Client: The target is a STAS domain-containing protein from Sphingomonadales: MVVVFGESANIRAIEGIRTTLLEAFQLHDDLELDVSQVAEADLSFLQLIEAARKFAATEGKRIRLTAPATASLAALLDRAGILAGDPAGIDDFWLKGDVQ

The starting nanobody, numbered sequentially along its chain, is: QVQLQESGGGLVQPGGSLRLSCAASGLDLSRYDASWYRQAPGKERELVATTFPNLTVWQYADSVKGRFTISRDNAKNTVSLQMNSLKPEDTAVYYCNLRRRVGGRTTDYWGQGTQVTVSS

In silico complex, binder last:
């Protein structure tokens, strides 16, 4: 199942996005996230996706990006300190996307 | 009384395009999750795409991502599915679905379906 995000993925939309992701995981064991059109994101979006990664790991489910994070999203990740040498594989999730 | 009427199905060659439409009456589309499902002969009904009320988030089956686009027009009370680069595997009856969950209740409405046939 592919979940596509539009231009706004910020605090104003985050509760709706969270509910959508939880419902998708109830029905599917493998989610792909398409963030290629996201133009307005904030820390709440990054935190939500990280929570979804932890939830998927706990439930034996998989979550991945359809493509590497865009330059704008990568800049937000860097500004938030999320990419700074995390051994949990968070850099691979955001920066490499899925190879399979 | 709630009614969903699908249209836009038909016969098309591989690589072609079709646009499905679902006209809803008797309800306010802006309150519903709107989906297209499809069922091929001898197969189970599968989710194709979903659009959510008041969200800029969409769901697509892996097999249609990048080829199909779901959209809604709440002012016209319609849901559409633009289908590009059609393949024989897309041959199915396509159903419109509106779903709302409120307080643990799920309300579902289904259309009658429209046939899409992709054949040379």
């Amino acid at each position: 199942m592919v979940v596509v995000f539009g231009e706004s993925a910020n605090i104003r939309a985050i509760e709706g996005i969270r509910t959508t992701l939880l419902e998708a995981f109830q029905l599917h064991d493998d989610l792909e996230l398409d963030v290629s059109q996201v133009a307005e994101a904030d820390l709440s979006f990054l935190q939500l996706i990280e929570a979804a990664r932890k939830f998927a790991a706990t439930e034996g489910k998989r979550i991945r990006l359809t493509a590497p994070a865009t330059a704008s999203l990568a800049a937000l990740l860097d500004r938030a300190g999320i990419l700074a040498g995390d051994p949990a594989g968070i850099d691979d999730f955001w920066l490499k996307g899925d190879v399979q | 009384q709630v009614q969903l009427q699908e249209s836009g199905g038909g016969l098309v060659q591989p690589g072609g395009s079709l646009r499905l439409s679902c006209a809803a009456s008797g309800l306010d589309l802006s309150r519903y999750d709107a989906s297209w499902y499809r069922q091929a002969p001898g197969k189970e009904r599968e989710l194709v795409a979903t659009t959510f009320p008041n969200l800029t988030v969409w769901q697509y089956a892996d097999s249609v991502k990048g080829r199909f686009t779901i959209s809604r027009d709440n002012a016209k009370n319609t849901v559409s599915l633009q289908m590009n680069s059609l393949k024989p595997e897309d041959t199915a009856v396509y159903y419109c679905n509106l779903r709302r969950r409120v307080g643990g209740r799920t309300t579902d409405y289904w259309g009658q379906g429209t046939q899409v046939t992709v054949s040379s």

Consultant: All structures and outcomes here are computational predictions, and none has been confirmed by experiment.

Client: What does F52Y+L55F+R101G do? In the nanobody's CDR2, Phe52 rests on target Thr20 and Leu55 on target Gly16, while Arg101 in CDR3 grazes target Glu23.

Consultant: It is predicted to bind far worse, with no reliable docking arrangement. Extra bulk against the target helix or the lost positive charge could be responsible.

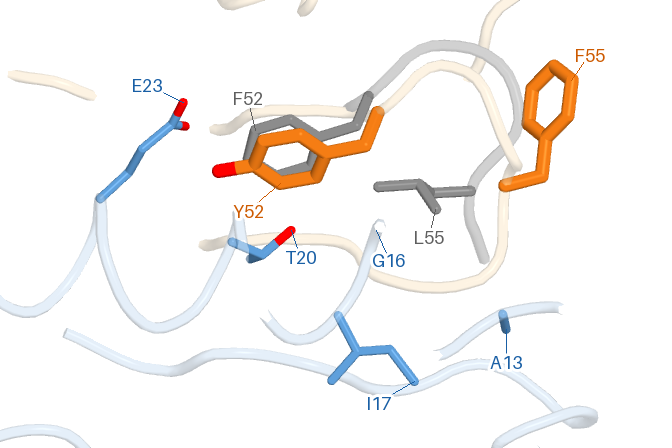
F52Y and L55F near target Gly16 and Thr20, with old side chains gray, new ones orange and target residues blue. Each close-up shows one of several predicted models, with close polar atoms joined by dashes; the discussion ignores those that don't recur across predictions.

Client: And N54G+T56D+R101K? Binder Asn54 has no steady contact, Thr56 hydrogen-bonds to the backbone of target Gly6 and Ser8, and Arg101 grazes target Glu23.

Consultant: This is predicted to bind better and becomes the baseline. Lys101 forms a salt bridge with target Glu23. Asp56 gives up the Ser8 bond but keeps the backbone bond to Gly6 and packs against it, while Gly54 stays uninvolved. The charge pairing plausibly helps, though no substitution is isolated.

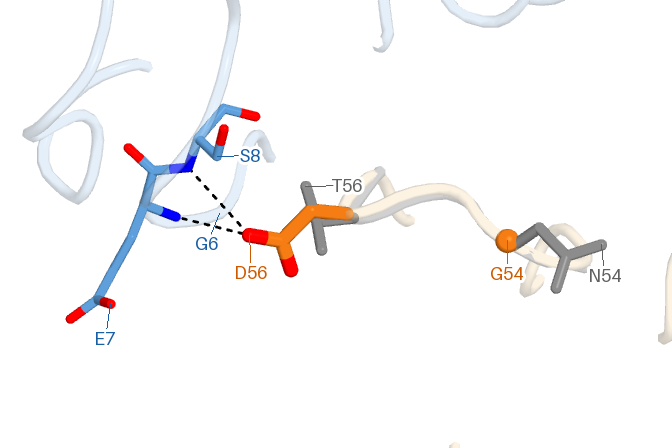
T56D and N54G beside target Gly6, Glu7 and Ser8.

Client: What about F52H+D56Y+V57Y+K101R? These positions touch target Thr20, Gly6, Phe5 and Glu23, respectively.

Consultant: The complex is predicted to be strongly destabilized. Tyr57 adds packing and hydrogen bonds along the target helix, Tyr56 reaches target Ala13, and Arg101 keeps the salt bridge. However, His52 only brushes Thr20 and Leu55 leaves Gly16. The larger rings may displace the loop's original packing.

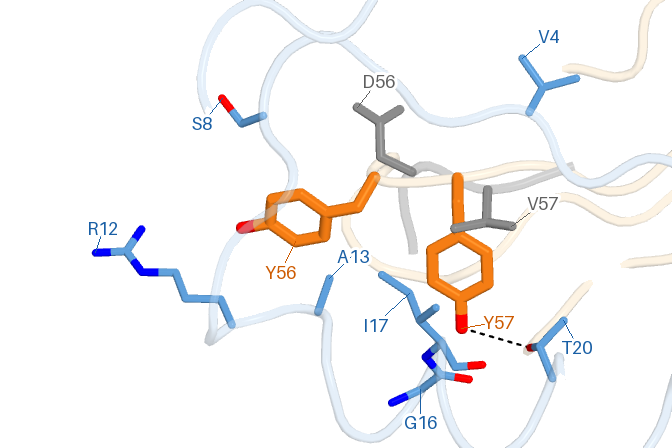
V57Y and D56Y near target Ala13, Gly16, Ile17 and Thr20.

Client: How does L55Y+D56H+Q59W+K101Y fare? Leu55, Asp56 and Lys101 meet target Gly16, Gly6 and Glu23; Gln59 skims the target's first strand and helix.

Consultant: Predicted binding is much worse, and no dependable pose emerges. Four aromatic side chains may crowd the interface, and tyrosine cannot form a salt bridge.

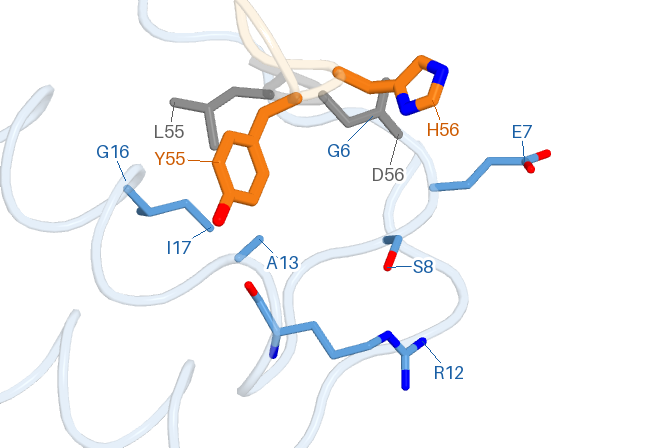
L55Y and D56H overlaid on the baseline pose, near target Gly6 and Gly16.

Client: And D33E+F52W+V57K+Q59V? Asp33 in CDR1 lies near the like-charged target Glu23. Phe52 and Val57 contact target Thr20 and Phe5, and Gln59 touches only lightly.

Consultant: It is predicted to destabilize the complex greatly, leaving the placement uncertain. Glu33 retains the negative charge, and Lys57 would bring a charge into a hydrophobic contact, which is probably costly.

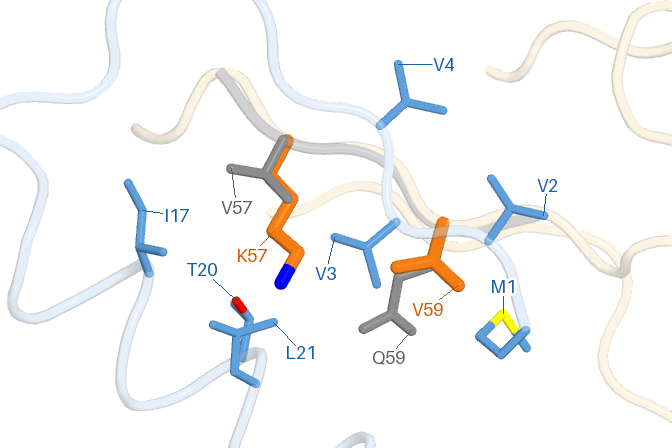
V57K and Q59V overlaid on the baseline pose, near target Val3, Ile17 and Thr20.

Client: What happens with F52I+L55W+Q59E? Phe52 and Leu55 lie against target Thr20 and Gly16, with Gln59 skimming the surface.

Consultant: The variant is predicted to bind far worse and has no trustworthy pose. Glycine leaves room for a neighbor to approach a helix closely, but tryptophan may be too large for that spot.

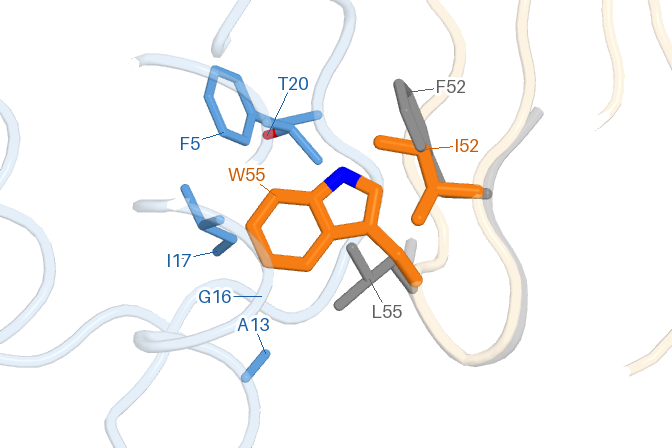
L55W and F52I overlaid on the baseline pose, near target Gly16 and Thr20.

Client: How about F52S+L55V+D56N+V57K, where the old residues touch target Thr20, Gly16, Gly6 and Phe5?

Consultant: A large destabilization is predicted, without a settled binding mode. Ser52 and Val55 offer less nonpolar surface, and Lys57 again puts a charge where valine meets an aromatic ring. Any of these could contribute.

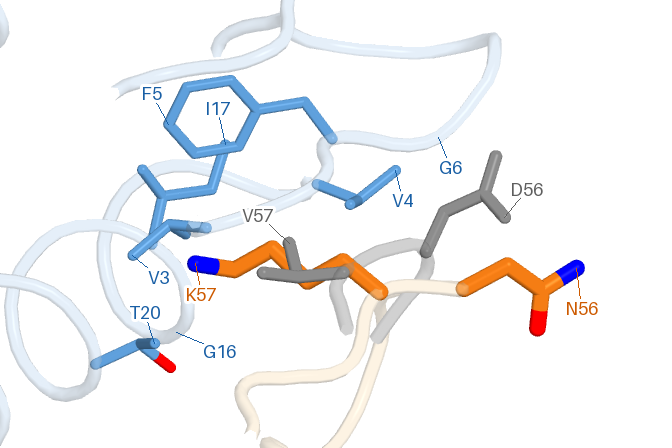
V57K and D56N near target Phe5, Gly6 and Ile17.

Client: And F52Y+L55I+D56N+Q59M? The first three positions contact target Thr20, Gly16 and Gly6, while Gln59 makes only glancing contacts.

Consultant: It is predicted to bind about equally well, so the baseline stays. Tyr52 keeps target Thr20, Ile55 covers Ala13 and Gly16, Asn56 retains the Gly6 backbone bond, and Met59 packs against Met1, Val3 and Ala24. Similar shapes seem tolerated, although the added packing brings no net gain.

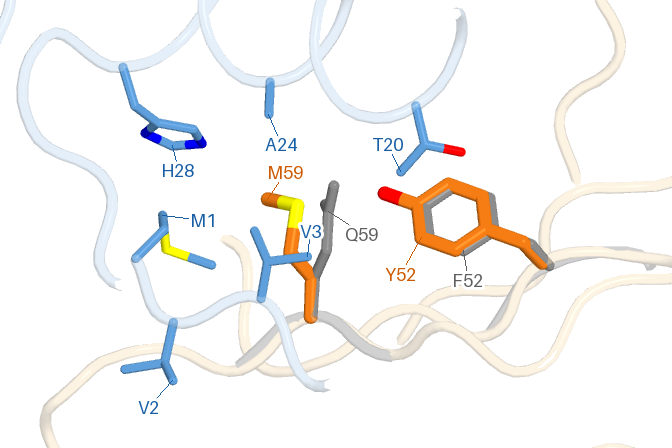
Q59M and F52Y near target Met1, Val3, Thr20 and Ala24.

Client: What does Y32W+P53A+V102A+D108H do? These binder residues span all three CDRs, and none steadily touches the target.

Consultant: The set is predicted to stabilize the complex and becomes the baseline. The new residues make no steady contact either. However, binder Arg99 gains a salt bridge with target Glu23, and binder Asp33 no longer sits near that acid. The benefit is probably indirect, perhaps through loop shape, and cannot be assigned to one substitution.

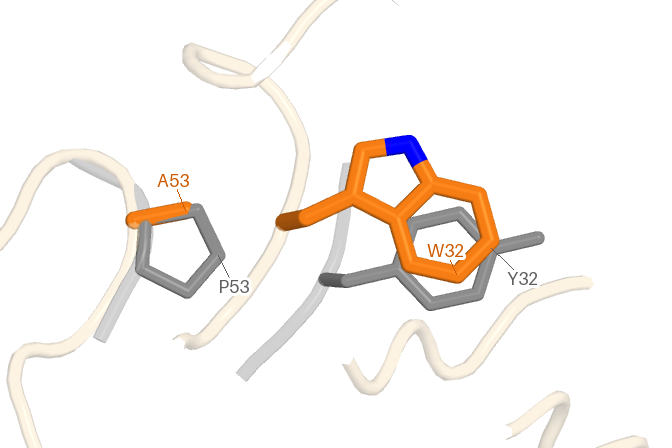
Y32W and P53A, with no target residue close enough to be drawn.

Client: How does F52W+L55D+D56K+K101V compare? These positions currently meet target Thr20, Gly16, Gly6 and Glu23.

Consultant: It is predicted to bind much worse, with no convincing pose. Asp55 puts a charge at a nonpolar contact, and Val101 cannot pair with Glu23; both are plausible liabilities.

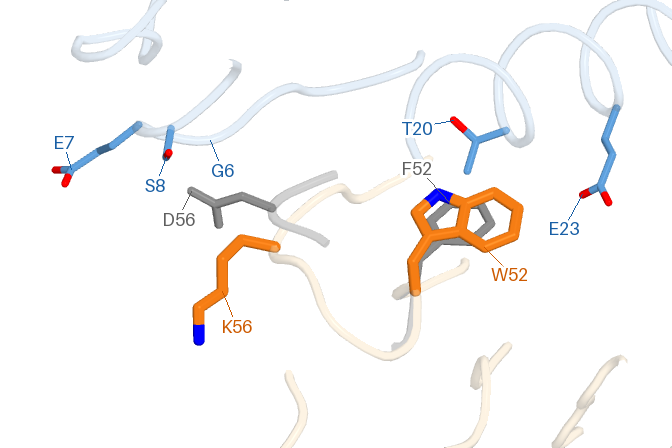
F52W and D56K overlaid on the baseline pose, near target Gly6 and Thr20.

Client: And F52I+W58L+R99S+K101S? Phe52 touches target Thr20. Trp58 bonds backbone to backbone with target Val4 and covers Val4 and Gly6. Arg99 and Lys101 both pair with target Glu23.

Consultant: The complex is predicted to be severely destabilized, and its arrangement is unresolved. Removing two aromatic rings and both partners of Glu23 likely sacrifices packing and charge attraction together.

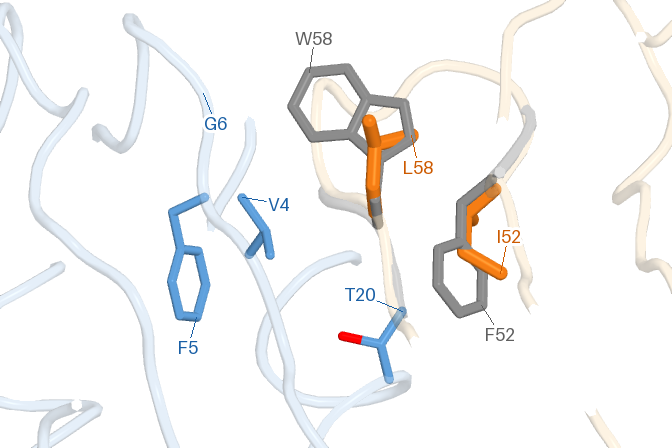
W58L and F52I overlaid on the baseline pose, near target Val4, Gly6 and Thr20.

Client: What about F52T+L55D+K101R, at the contacts with target Thr20, Gly16 and Glu23?

Consultant: Far worse binding is predicted, with no reliable pose. Arginine preserves the positive charge, so suspicion falls more on the two polar replacements facing the helix.

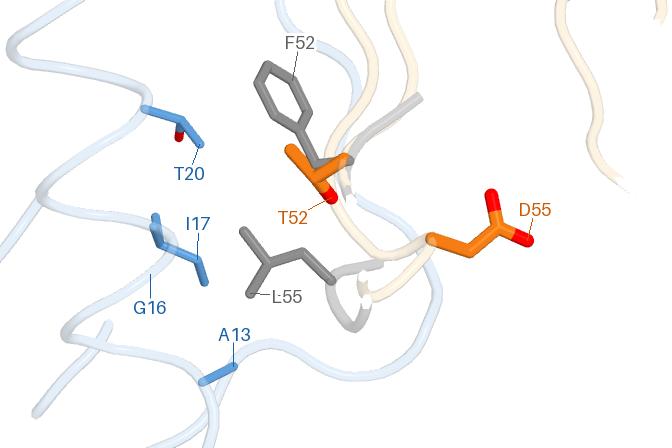
L55D and F52T overlaid on the baseline pose, near target Gly16 and Thr20.

Client: And F52L+D56N+V57L? The old side chains lie against target Thr20, Gly6 and Phe5.

Consultant: This is predicted to bind far worse. Leu52 still touches target Thr20, Asn56 keeps its backbone bond, and Leu57 reaches Val3 and Thr20 as well as Phe5. Binder Lys65 switches its salt bridge from target Glu32 to Asp34. These contacts do not readily explain the drop.

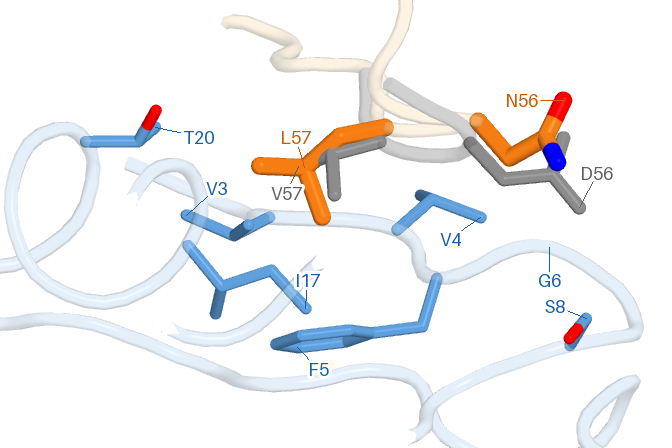
V57L and D56N near target Val3, Phe5, Gly6 and Thr20.

Client: How does F52Y+L55T+D56V+K101G do? The original residues contact target Thr20, Gly16, Gly6 and Glu23.

Consultant: It is predicted to destabilize the complex sharply, and no clear docking emerges. Tyr52 is tolerated in round eight, which points toward reduced packing at 55, a changed loop at 56 or the missing Lys101 charge.

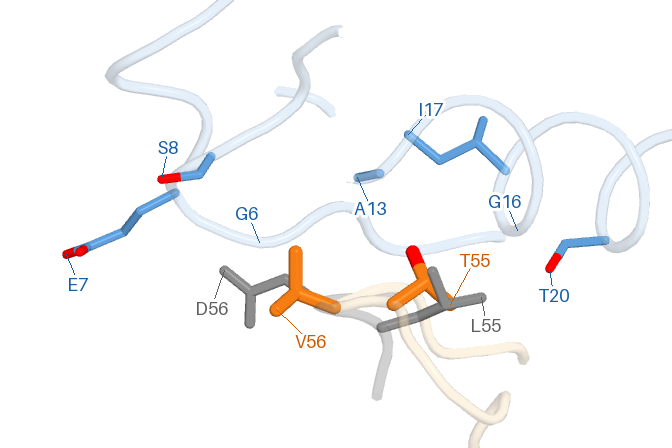
D56V and L55T near target Gly6, Ser8 and Gly16.

Client: What about F52Y+L55A+Q59R? Phe52 and Leu55 touch target Thr20 and Gly16, and in this baseline Gln59 rests on target Met1.

Consultant: Predicted binding is much worse, with the pose in doubt. Alanine may be too short to reach the helix, and arginine may suit the largely nonpolar surroundings of Met1 poorly.

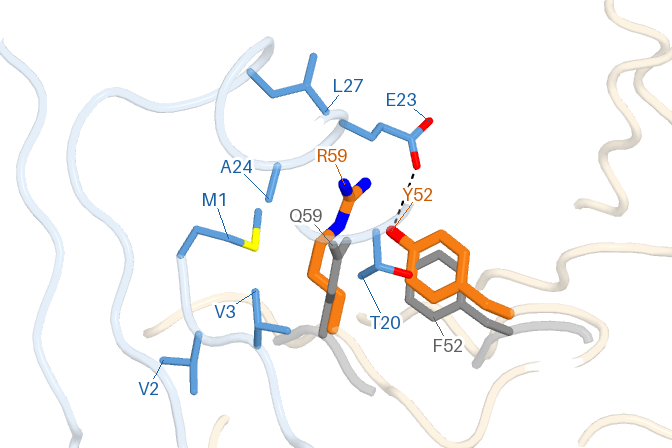
Q59R and F52Y near target Met1, Val3 and Thr20.

Client: And F52P+D56T+R99E+K101S? Phe52 and Asp56 meet target Thr20 and Gly6, while Arg99 and Lys101 pair with target Glu23.

Consultant: The prediction is a strongly destabilized complex with no dependable arrangement. Neither salt bridge can form, Glu99 would likely repel Glu23, and proline may distort CDR2.

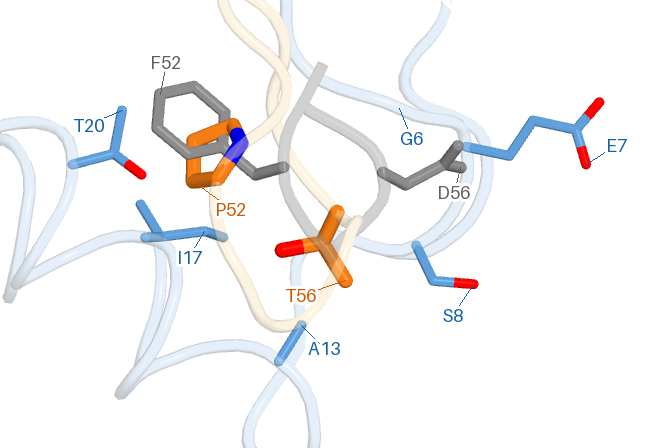
D56T and F52P near target Gly6, Ser8 and Thr20.

Client: What does F52Y+D56Q+W58Y do? Phe52 contacts target Thr20, Asp56 contacts Gly6, and Trp58 covers Val4 and Gly6.

Consultant: It is predicted to bind worse. Tyr52 keeps its contact, and Gln56 adds hydrogen bonds to the backbone of target Glu7 and Ser8. Tyr58 holds Val4 but loses Gly6, and binder Leu47 leaves target Met1. The smaller ring at 58 may cost more than the new bonds return.

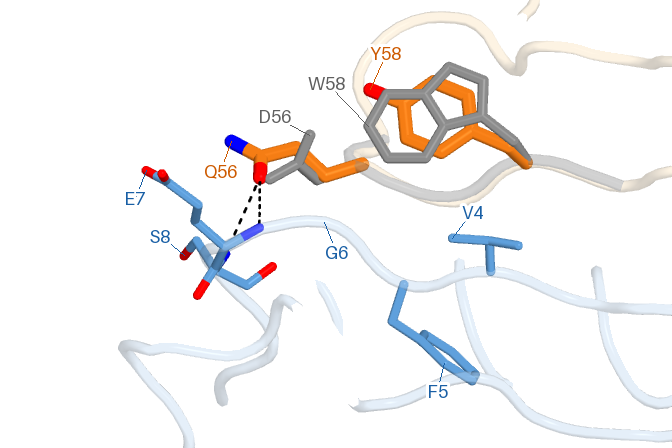
D56Q and W58Y beside target Val4, Gly6, Glu7 and Ser8.

Client: How about F52W+V57Q+Q59W, where the old residues touch target Thr20, Phe5 and Met1?

Consultant: The variant is predicted to bind far worse, and its placement is unreliable. Two tryptophans may overcrowd the helix face, while glutamine brings a polar group to a hydrophobic contact.

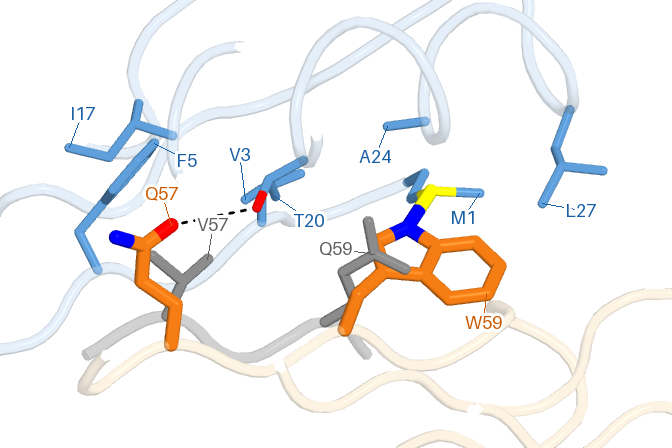
V57Q and Q59W near target Met1, Phe5, Ile17 and Thr20.

Client: And D56T+V57I+W58L? Asp56 bonds to target Gly6, Val57 rests on Phe5, and Trp58 lies over Val4 and Gly6.

Consultant: It is predicted to destabilize the complex greatly. Ile57 adds contacts with target Ile17 and Thr20, but Thr56 bonds to Gly6 without the backbone-to-backbone pairing. Leu58 keeps its Val4 backbone bond yet loses the packing, and binder Leu47 leaves target Met1. A looser grip on the strand is the likely cause.

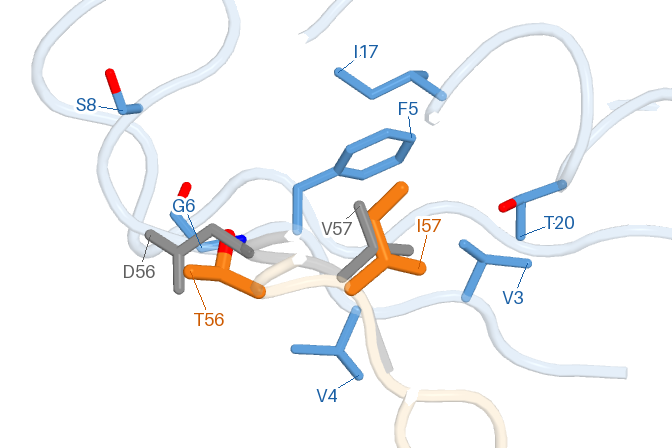
V57I and D56T near target Phe5, Gly6, Ile17 and Thr20.

Client: Which design comes out best overall?

Consultant: The one from round nine, which combines N54G+T56D+R101K with Y32W+P53A+V102A+D108H. It has a confidently modelled interface and is predicted to bind far better than the start: QVQLQESGGGLVQPGGSLRLSCAASGLDLSRWDASWYRQAPGKERELVATTFAGLDVWQYADSVKGRFTISRDNAKNTVSLQMNSLKPEDTAVYYCNLRRKAGGRTTHYWGQGTQVTVSS

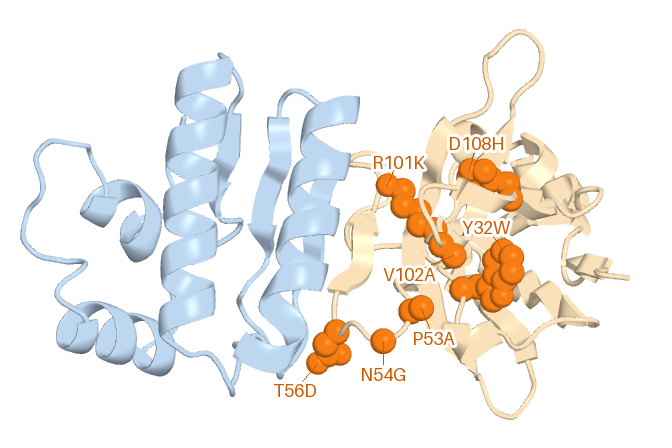
The final complex, with the target pale blue, the binder pale orange and side chains that differ from the start as orange spheres.

Client: What does this target want from a binder?

Consultant: The predictions favor backbone pairing along its first strand and the adjoining loop: binder Tyr60, Trp58 and Asp56 bond to target Val2, Val4 and Gly6. Framework residues support this, with Leu47 and Asp62 at target Met1 and Lys65 pairing with target Glu32.

For packing, they favor tryptophan at 58, compact valine at 57 against target Phe5, phenylalanine or perhaps tyrosine at 52 against Thr20, and leucine or perhaps isoleucine at 55 against Gly16. Glutamine or methionine suits 59. Target Glu23 is best met by positive side chains, here Arg99 and Lys101.

They disfavor removing those charges, shrinking Trp58, and placing bulky or charged groups at 55 and 57. Since every round changes several residues, these preferences remain inferences about combinations.